Shaping an antibody against an AtuA-like ferredoxin-fold protein

How can an antibody cover exposed hydrocarbon while satisfying the polar groups beside it? This site on a bacterial AtuA-like ferredoxin-fold domain-containing protein posed that problem, with a helical stretch rich in leucine next to a strand bearing amide, hydrophobic and charged side chains. All structures and binding effects here were computed, and none was measured.

Target sequence: MKIALSEIAYARSGDKGSQANIGLIAYNEKGYALLEKKLTLPLLLSYFSPLNPNQIIRYDLPNLLAFNIILKGVLKGGASECLSLDSQGKSLGQALLNLELELTEDERKEASSYKETK

Starting antibody Fv: VH: EVQLQQSGAELARPGASVKLSCKASGYDFTKYYIQWVKQRPGQGLEWIGAIFPKNGITRYIQNFKGKATLTADKSSSTAYMQLSSLASEDSAVYYCARQDFTPRSHYIAYWGQGTSVTVSS VL: DIVMTQSPASLSMAIGEKVTIRCITSTDVDNFLNWYQQKPGEPPKLLISESSKLRPGVPSRFSSSGYGTDFVFTIENMLSEDVADYYCLQYDLRQLTFGGGTKLEIK

In silico complex, binder last:
């Protein structure tokens, strides 16, 4: 079944020059493992292709159950030139959360179990 | 084992079209970009473009827009490149190749054997 | 567009000598530069990714370094099986650009 990333993780984003940074934090270890396997650079490139990035890098932060995803070349001329996408790159985190993965019902239930605490 | 099996040599007349195939095996065809590269006899490598088979999104270098058309058939795990309006400068070996990746990098690690295209006269 | 200047275009070396090939980019590509070997009648083979990471099964006599715009590829102690064409490739996700190539021959 198709599941949006928002069901198994949350995201924060910002920018540095023409570069956007997205922190993607899984709710639990099961969600982290699914994302590590399924959220590949080709999938991210396909999803963000309208932004025409020149590079995508995924840093894995397993101790934090998180990823730092960097999109280079998407915020041309810094914050002042990228008004339609939120100049701080904040909407890119929300855009990433709408990416869909194919999961089983059991995978979805296991990966979303932390969602109601804190 | 990852393999890319390309179609056989093509002989064509000027102005014709050819469609080259690249059949993938040994991996999930939908998860990786397929790259296409041209090499004229005795010359270097020239990137044409890429396709992501999952959704058909393509990229081309400017010189090949209108010349090359990339498609993919998920059910047969086969990528295609059609070359149109053939001219003598299109005579070359054409490679398909699979993009590979780590979380932090992309590269081309797997190549097909190449398809020779000859445009006569 | 990114211009890749690879030098020398051809090189004749004796067995055991050190081979040096340079690749200069017109713009900063960080470490997104790869090196390929191509023998006659064969497709290219990836030797080095990310400027300096040796691919599995590639002999340790091959190495490369560089960051930004200036990259160097080296073969220590050339062997006869190293006769080939060598290419750098910058990997920009918008487009890929190969260097012009270096033909390596035995003196």
């Amino acid at each position: 079944m198709k599941i949006a990333l928002s069901e198994i993780a949350y995201a924060r984003s910002g920018d540095k020059g023409s570069q956007a940074n997205i922190g993607l934090i899984a709710y639990n270890e099961k969600g982290y493992a699914l994302l590590e396997k399924k959220l590949t650079l080709p999938l991210l490139l396909s999803y963000f292709s309208p932004l025409n990035p020149n590079q995508i890098i995924r840093y894995d932060l397993p101790n934090l159950l998180a990823f730092n995803i960097i999109l280079k070349g998407v915020l041309k001329g810094g914050a002042s030139e990228c008004l339609s996408l939120d100049s701080q790159g904040k909407s890119l985190g929300q855009a990433l959360l709408n990416l869909e993965l194919e999961l089983t019902e059991d995978e979805r239930k296991e990966a979303s179990s932390y969602k109601e605490t804190k | 084992e990852v393999q890319l099996q390309q179609s056989g040599a093509e002989l064509a007349r000027p102005g014709a079209s050819v469609k080259l195939s690249c059949k993938a095996s040994g991996y999930d065809f939908t998860k990786y970009y397929i790259q296409w590269v041209k090499q004229r006899p005795g010359q270097g490598l020239e990137w044409i473009g890429a396709i992501f088979p999952k959704n058909g999104i393509t990229r081309y270098i400017q010189n090949f827009k209108g010349k090359a058309t990339l498609t993919a058939d998920k059910s047969s795990s086969t990528a295609y490149m059609q070359l149109s309006s053939l001219a003598s400068e299109d005579s070359a070996v054409y490679y398909c190749a699979r993009q590979d990746f780590t979380p932090r990098s992309h590269y081309i690690a797997y190549w097909g054997q190449g398809t020779s295209v000859t445009v006569s006269s | 567009d990114i211009v890749m200047t690879q030098s020398p275009a051809s090189l004749s070396m004796a067995i055991g000598e050190k081979v040096t090939i340079r690749c200069i980019t017109s713009t900063d590509v960080d470490n997104f530069l790869n090196w390929y070997q191509q023998k006659p009648g064969e497709p290219p083979k990836l030797l080095i990714s990310e400027s300096s990471k040796l691919r599995p099964g590639v002999p340790s006599r091959f190495s490369s370094s560089g960051y930004g715009t200036d990259f160097v590829f080296t073969i220590e102690n050339m062997l006869s099986e190293d006769v080939a064409d060598y290419y750098c490739l910058q990997y920009d996700l918008r487009q890929l650009t190969f260097g012009g190539g270096t033909k390596l021959e035995i003196k």

Numbering runs sequentially along each chain, without an antibody numbering scheme. Antibody residues are labelled heavy or light, and each step was built on the working design, the best one up to that point.

Step 1. The predicted affinity of the light Y91D variant, set against the starting design, came out ahead. Both residues hydrogen-bonded to target Q55 through their backbone, so that bond needed no ring. Elsewhere, heavy H106 left target L41 to bond with Q55, heavy F101 shifted from target T40 to L41, and heavy P103 stopped packing against target R58. The smaller side chain may have let heavy CDR-H3 resettle. The swap was kept.

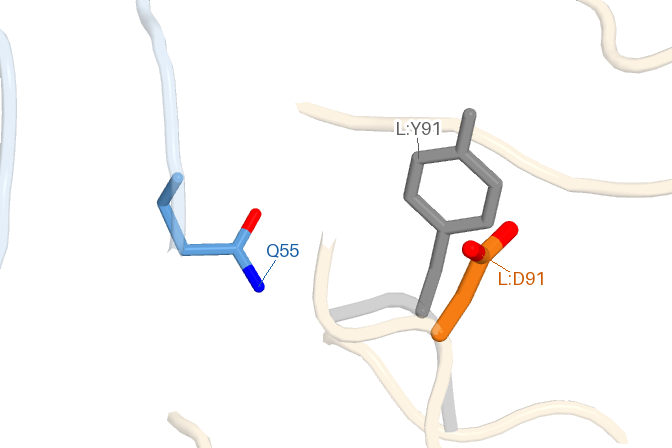
Light Y91D beside target Q55, with the old side chain in gray, the new one in orange and target residues in blue. The close-ups each come from a single predicted structure, whose polar contacts are dashed; the text follows the consensus of the predictions, so the two can differ.

Step 2. The heavy P103N variant was scored against the working design, and its predicted binding was judged worse. This CDR-H3 proline had shared a backbone hydrogen bond with target R58. The variant could not be placed reliably on the target, so no contacts could explain the loss. Proline stayed.

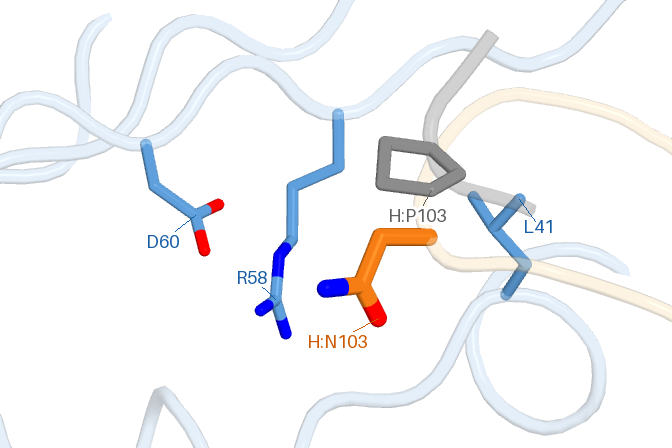
Heavy P103N with target L41, R58 and D60.

Step 3. Heavy K54Y versus the working design was a tie in predicted binding. Lysine and tyrosine both rested against target L43 from CDR-H2, suggesting that a lysine's hydrocarbon stem served as well as a ring. Lysine was retained.

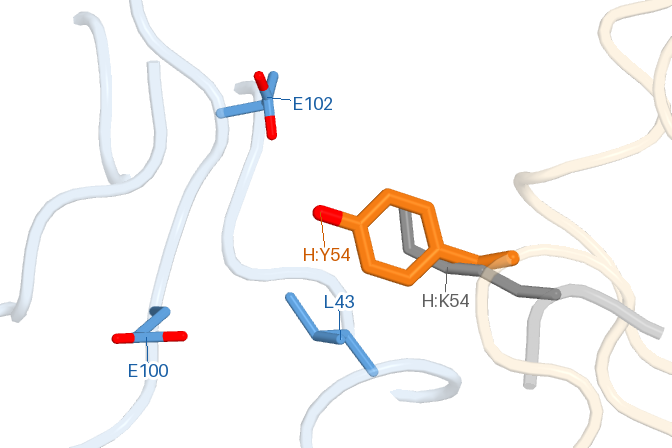
Heavy K54Y with target L43, E100 and E102.

Step 4. With heavy Y33W, heavy F52Y and light D30E, the antibody was predicted to hold the target more firmly. In CDR-H1, heavy W33 still covered target P42 and L45, added packing on S46, and hydrogen-bonded to the backbone of P42 where tyrosine had bonded to that of S46. Heavy Y52 kept the contacts with target P42, L43 and S46, and light E30 kept the salt bridge to target K72. The broader indole plausibly suited the helix, but the swaps arrived together and none could claim the gain alone. All three were carried forward.

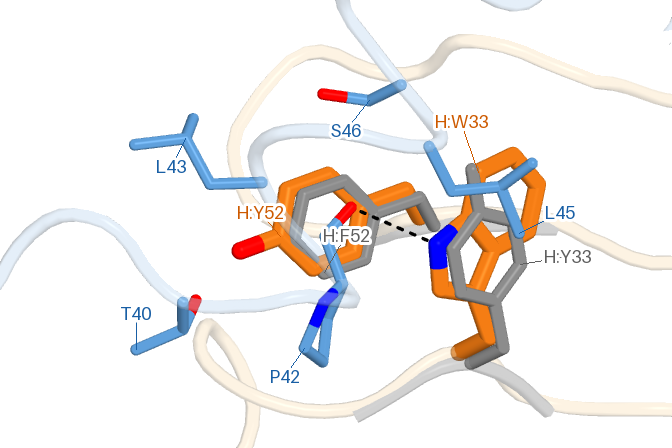
Heavy Y33W and F52Y with target T40, P42, L43, L45 and S46.

Step 5. Heavy P103N, tried on this updated working design, came out ahead in predicted affinity. The asparagine only grazed target L41 and R58 and lacked proline's backbone bond to R58, so the contacts did not explain the gain. The contrast with step 2 suggested that a swap's value can depend on the surrounding sequence. Asparagine was adopted.

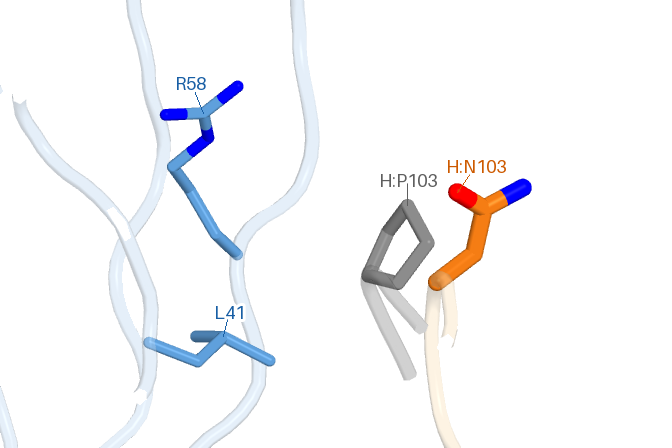
Heavy P103N with target L41 and R58.

Step 6. The variant combining heavy Y52L, heavy R59Q and light D92W was judged far worse in modelled binding. Heavy Y52 had lain against target P42, L43 and S46, heavy R59 had hydrogen-bonded to target N52, and light D92 had packed against target N54. No trustworthy arrangement emerged for the variant. Losing a ring, shortening a hydrogen-bond donor or adding bulk could each have hurt, and all three swaps were dropped.

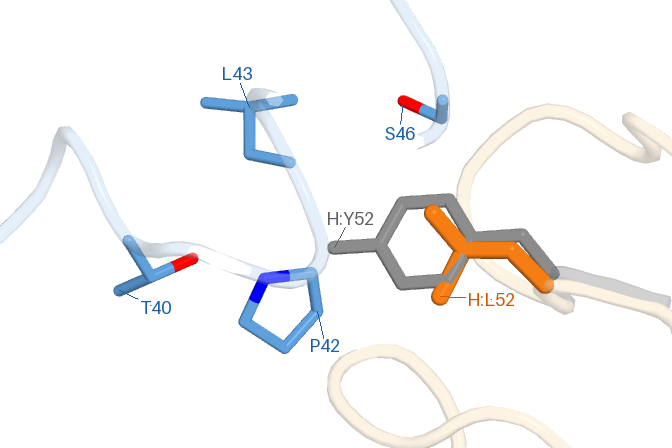
Heavy Y52L with target T40, P42, L43 and S46, the variant overlaid on the earlier design's pose.

Step 7. For heavy R59H, light E30Q and light F32K together, the predicted advantage went to the working design. Heavy H59 lost the bond to target N52 and merely brushed S49. Neutral light Q30 could not form the salt bridge to target K72, and light K32 scarcely reached target Q55, where phenylalanine had packed. Heavy H106 also lost its bond to Q55. The blame could not be divided among the swaps, and none was kept.

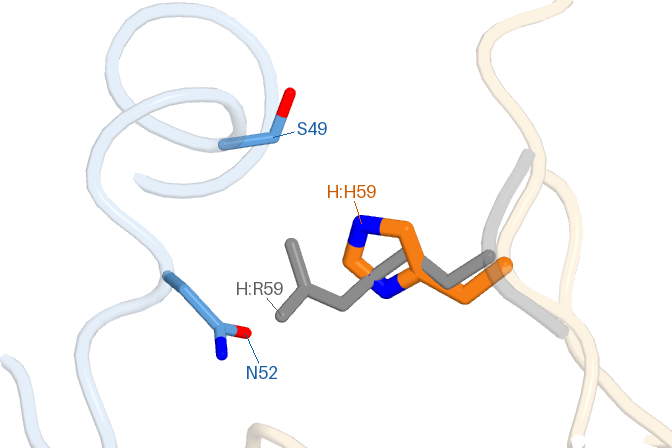
Heavy R59H with target S49 and N52.

Step 8. With heavy H106L, the antibody was expected to grip the target more firmly. Histidine had hydrogen-bonded to target Q55, whereas leucine packed against target L41 and P42. Heavy N103 gained a bond to target R58, heavy F101 moved from L41 back to T40, and light L93 lost touch with target I56. Covering the helix's hydrocarbon was probably worth more than the polar bond surrendered. Leucine joined the working design.

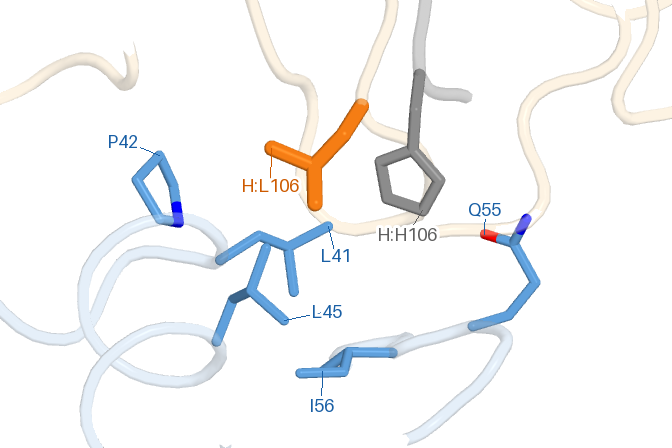
Heavy H106L with target L41, P42, L45, Q55 and I56.

Step 9. The computed affinity of the light F32Y variant came out about even. In CDR-L1, phenylalanine had packed against target Q55 and I57, while tyrosine touched only Q55. The added hydroxyl found no hydrogen bond on the target and apparently offered little, so phenylalanine remained.

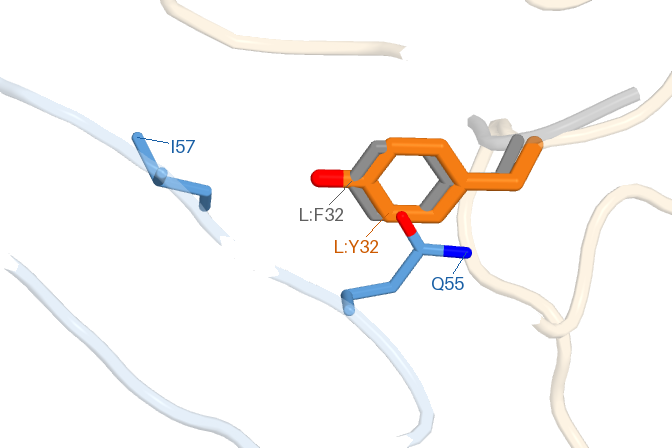
Light F32Y with target Q55 and I57.

Step 10. The heavy Y52F reversion was judged roughly equivalent in predicted binding. Either ring covered target P42, L43 and S46, so the hydroxyl appeared dispensable. This hinted that the gain in step 4 owed more to the other swaps, without separating those two. Tyrosine stayed.

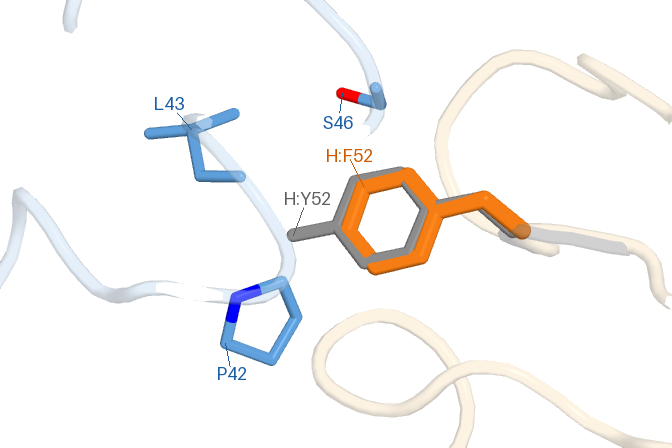
Heavy Y52F with target P42, L43 and S46.

Step 11. Light L93Q versus the working design gave a large predicted advantage to the working design. This CDR-L3 leucine had packed against target L45, N54 and Q55 while bonding backbone to backbone with N54. Glutamine kept a backbone bond to N54 but none of the packing. Heavy W33 and R59 also lost their bonds to target P42 and N52, and heavy Y52 left target L43. A nonpolar side chain spanning helix and strand seemed to steady the wider interface, and leucine was retained.

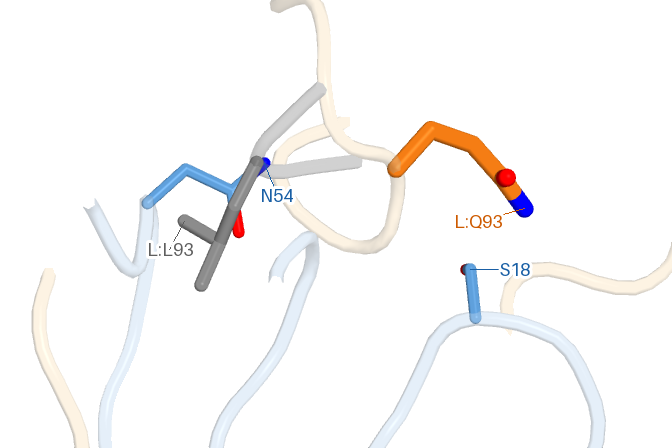
Light L93Q with target S18 and N54, the old antibody overlaid on the new pose.

Step 12. With heavy L106Q, the modelled antibody held the target less firmly. Glutamine gave up the packing on target L41 and P42 and bonded to Q55, as histidine had. The bonds from heavy N103 to target R58 and from light D91 to Q55 disappeared, although heavy F101 traded T40 for L41 and light L93 regained I56. Two polar residues had now trailed leucine here, supporting a preference for hydrophobic packing. The swap was discarded.

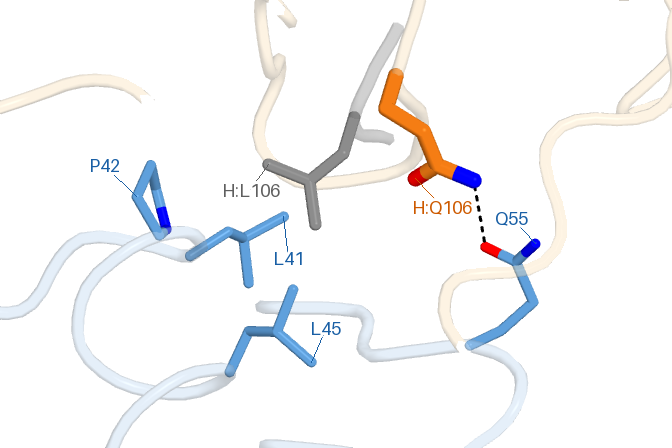
Heavy L106Q with target L41, P42, L45 and Q55.

Step 13. The heavy R104T variant came out about level in predicted affinity. Threonine packed against target I57 and Y59 just as arginine had, implying that neither length nor positive charge mattered much there. Arginine was left in place.

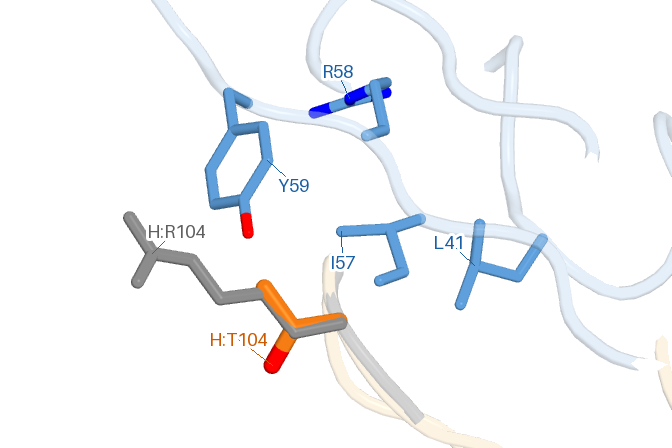
Heavy R104T with target L41, I57, R58 and Y59.

Step 14. The predicted binding of the heavy N103L variant was judged far worse. By now, asparagine packed against target R58, shared a backbone bond with it, and made further hydrogen bonds to R58 and D60. Leucine preserved the packing and backbone bond but lost the others. Although similar in size, it probably left those charged groups without a polar partner. Asparagine stayed.

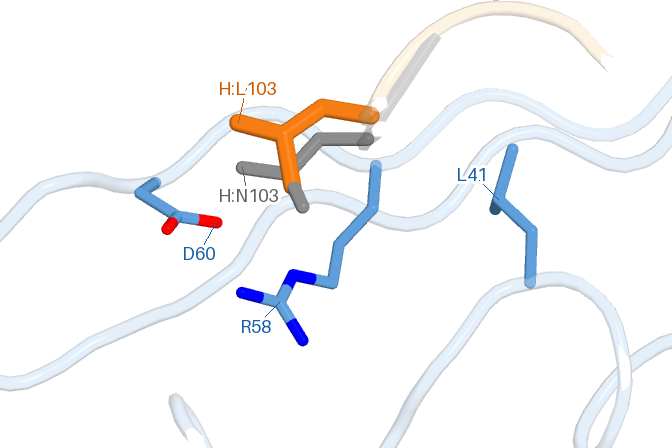
Heavy N103L with target L41, R58 and D60.

The best design overall was the one reached in step 8, carrying heavy Y33W, F52Y, P103N and H106L with light D30E and Y91D. It was predicted to bind far better than the starting antibody, and its interface was modelled with confidence.

Final design: VH: EVQLQQSGAELARPGASVKLSCKASGYDFTKYWIQWVKQRPGQGLEWIGAIYPKNGITRYIQNFKGKATLTADKSSSTAYMQLSSLASEDSAVYYCARQDFTNRSLYIAYWGQGTSVTVSS VL: DIVMTQSPASLSMAIGEKVTIRCITSTDVENFLNWYQQKPGEPPKLLISESSKLRPGVPSRFSSSGYGTDFVFTIENMLSEDVADYYCLQDDLRQLTFGGGTKLEIK

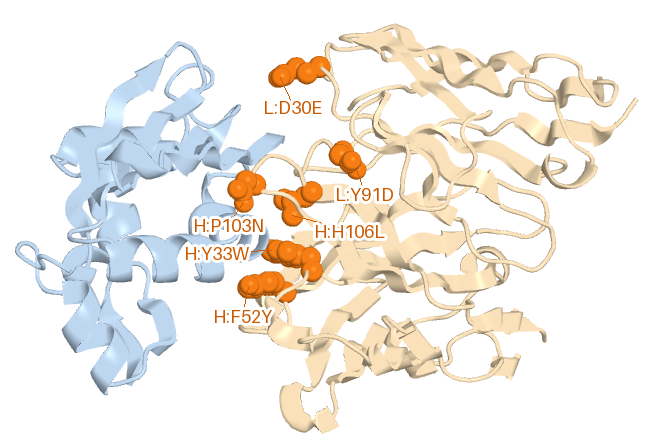
The whole final complex, with the target in pale blue, the antibody in pale orange and side chains that differ from the start as orange spheres.

On this target, the predictions favored hydrophobic cover for the helix: leucine at heavy 106 against L41 and P42, leucine at light 93 between L45 and the strand, and aromatic rings at heavy 33 and 52 around P42. Near target R58 and D60 they favored asparagine at heavy 103, though only once other swaps were in place. At light 91, whose backbone met target Q55, aspartate was preferred to tyrosine.

An acid at light 30 facing target K72, arginine at heavy 59 facing N52 and a ring at light 32 looked worth preserving, but were removed only in combined swaps. Heavy 54 and 104 tolerated the alternatives tried, and a ring hydroxyl was optional at heavy 52 and light 32. The clearest things to avoid were polar replacements for the two leucines and a leucine beside the target's charged R58 and D60.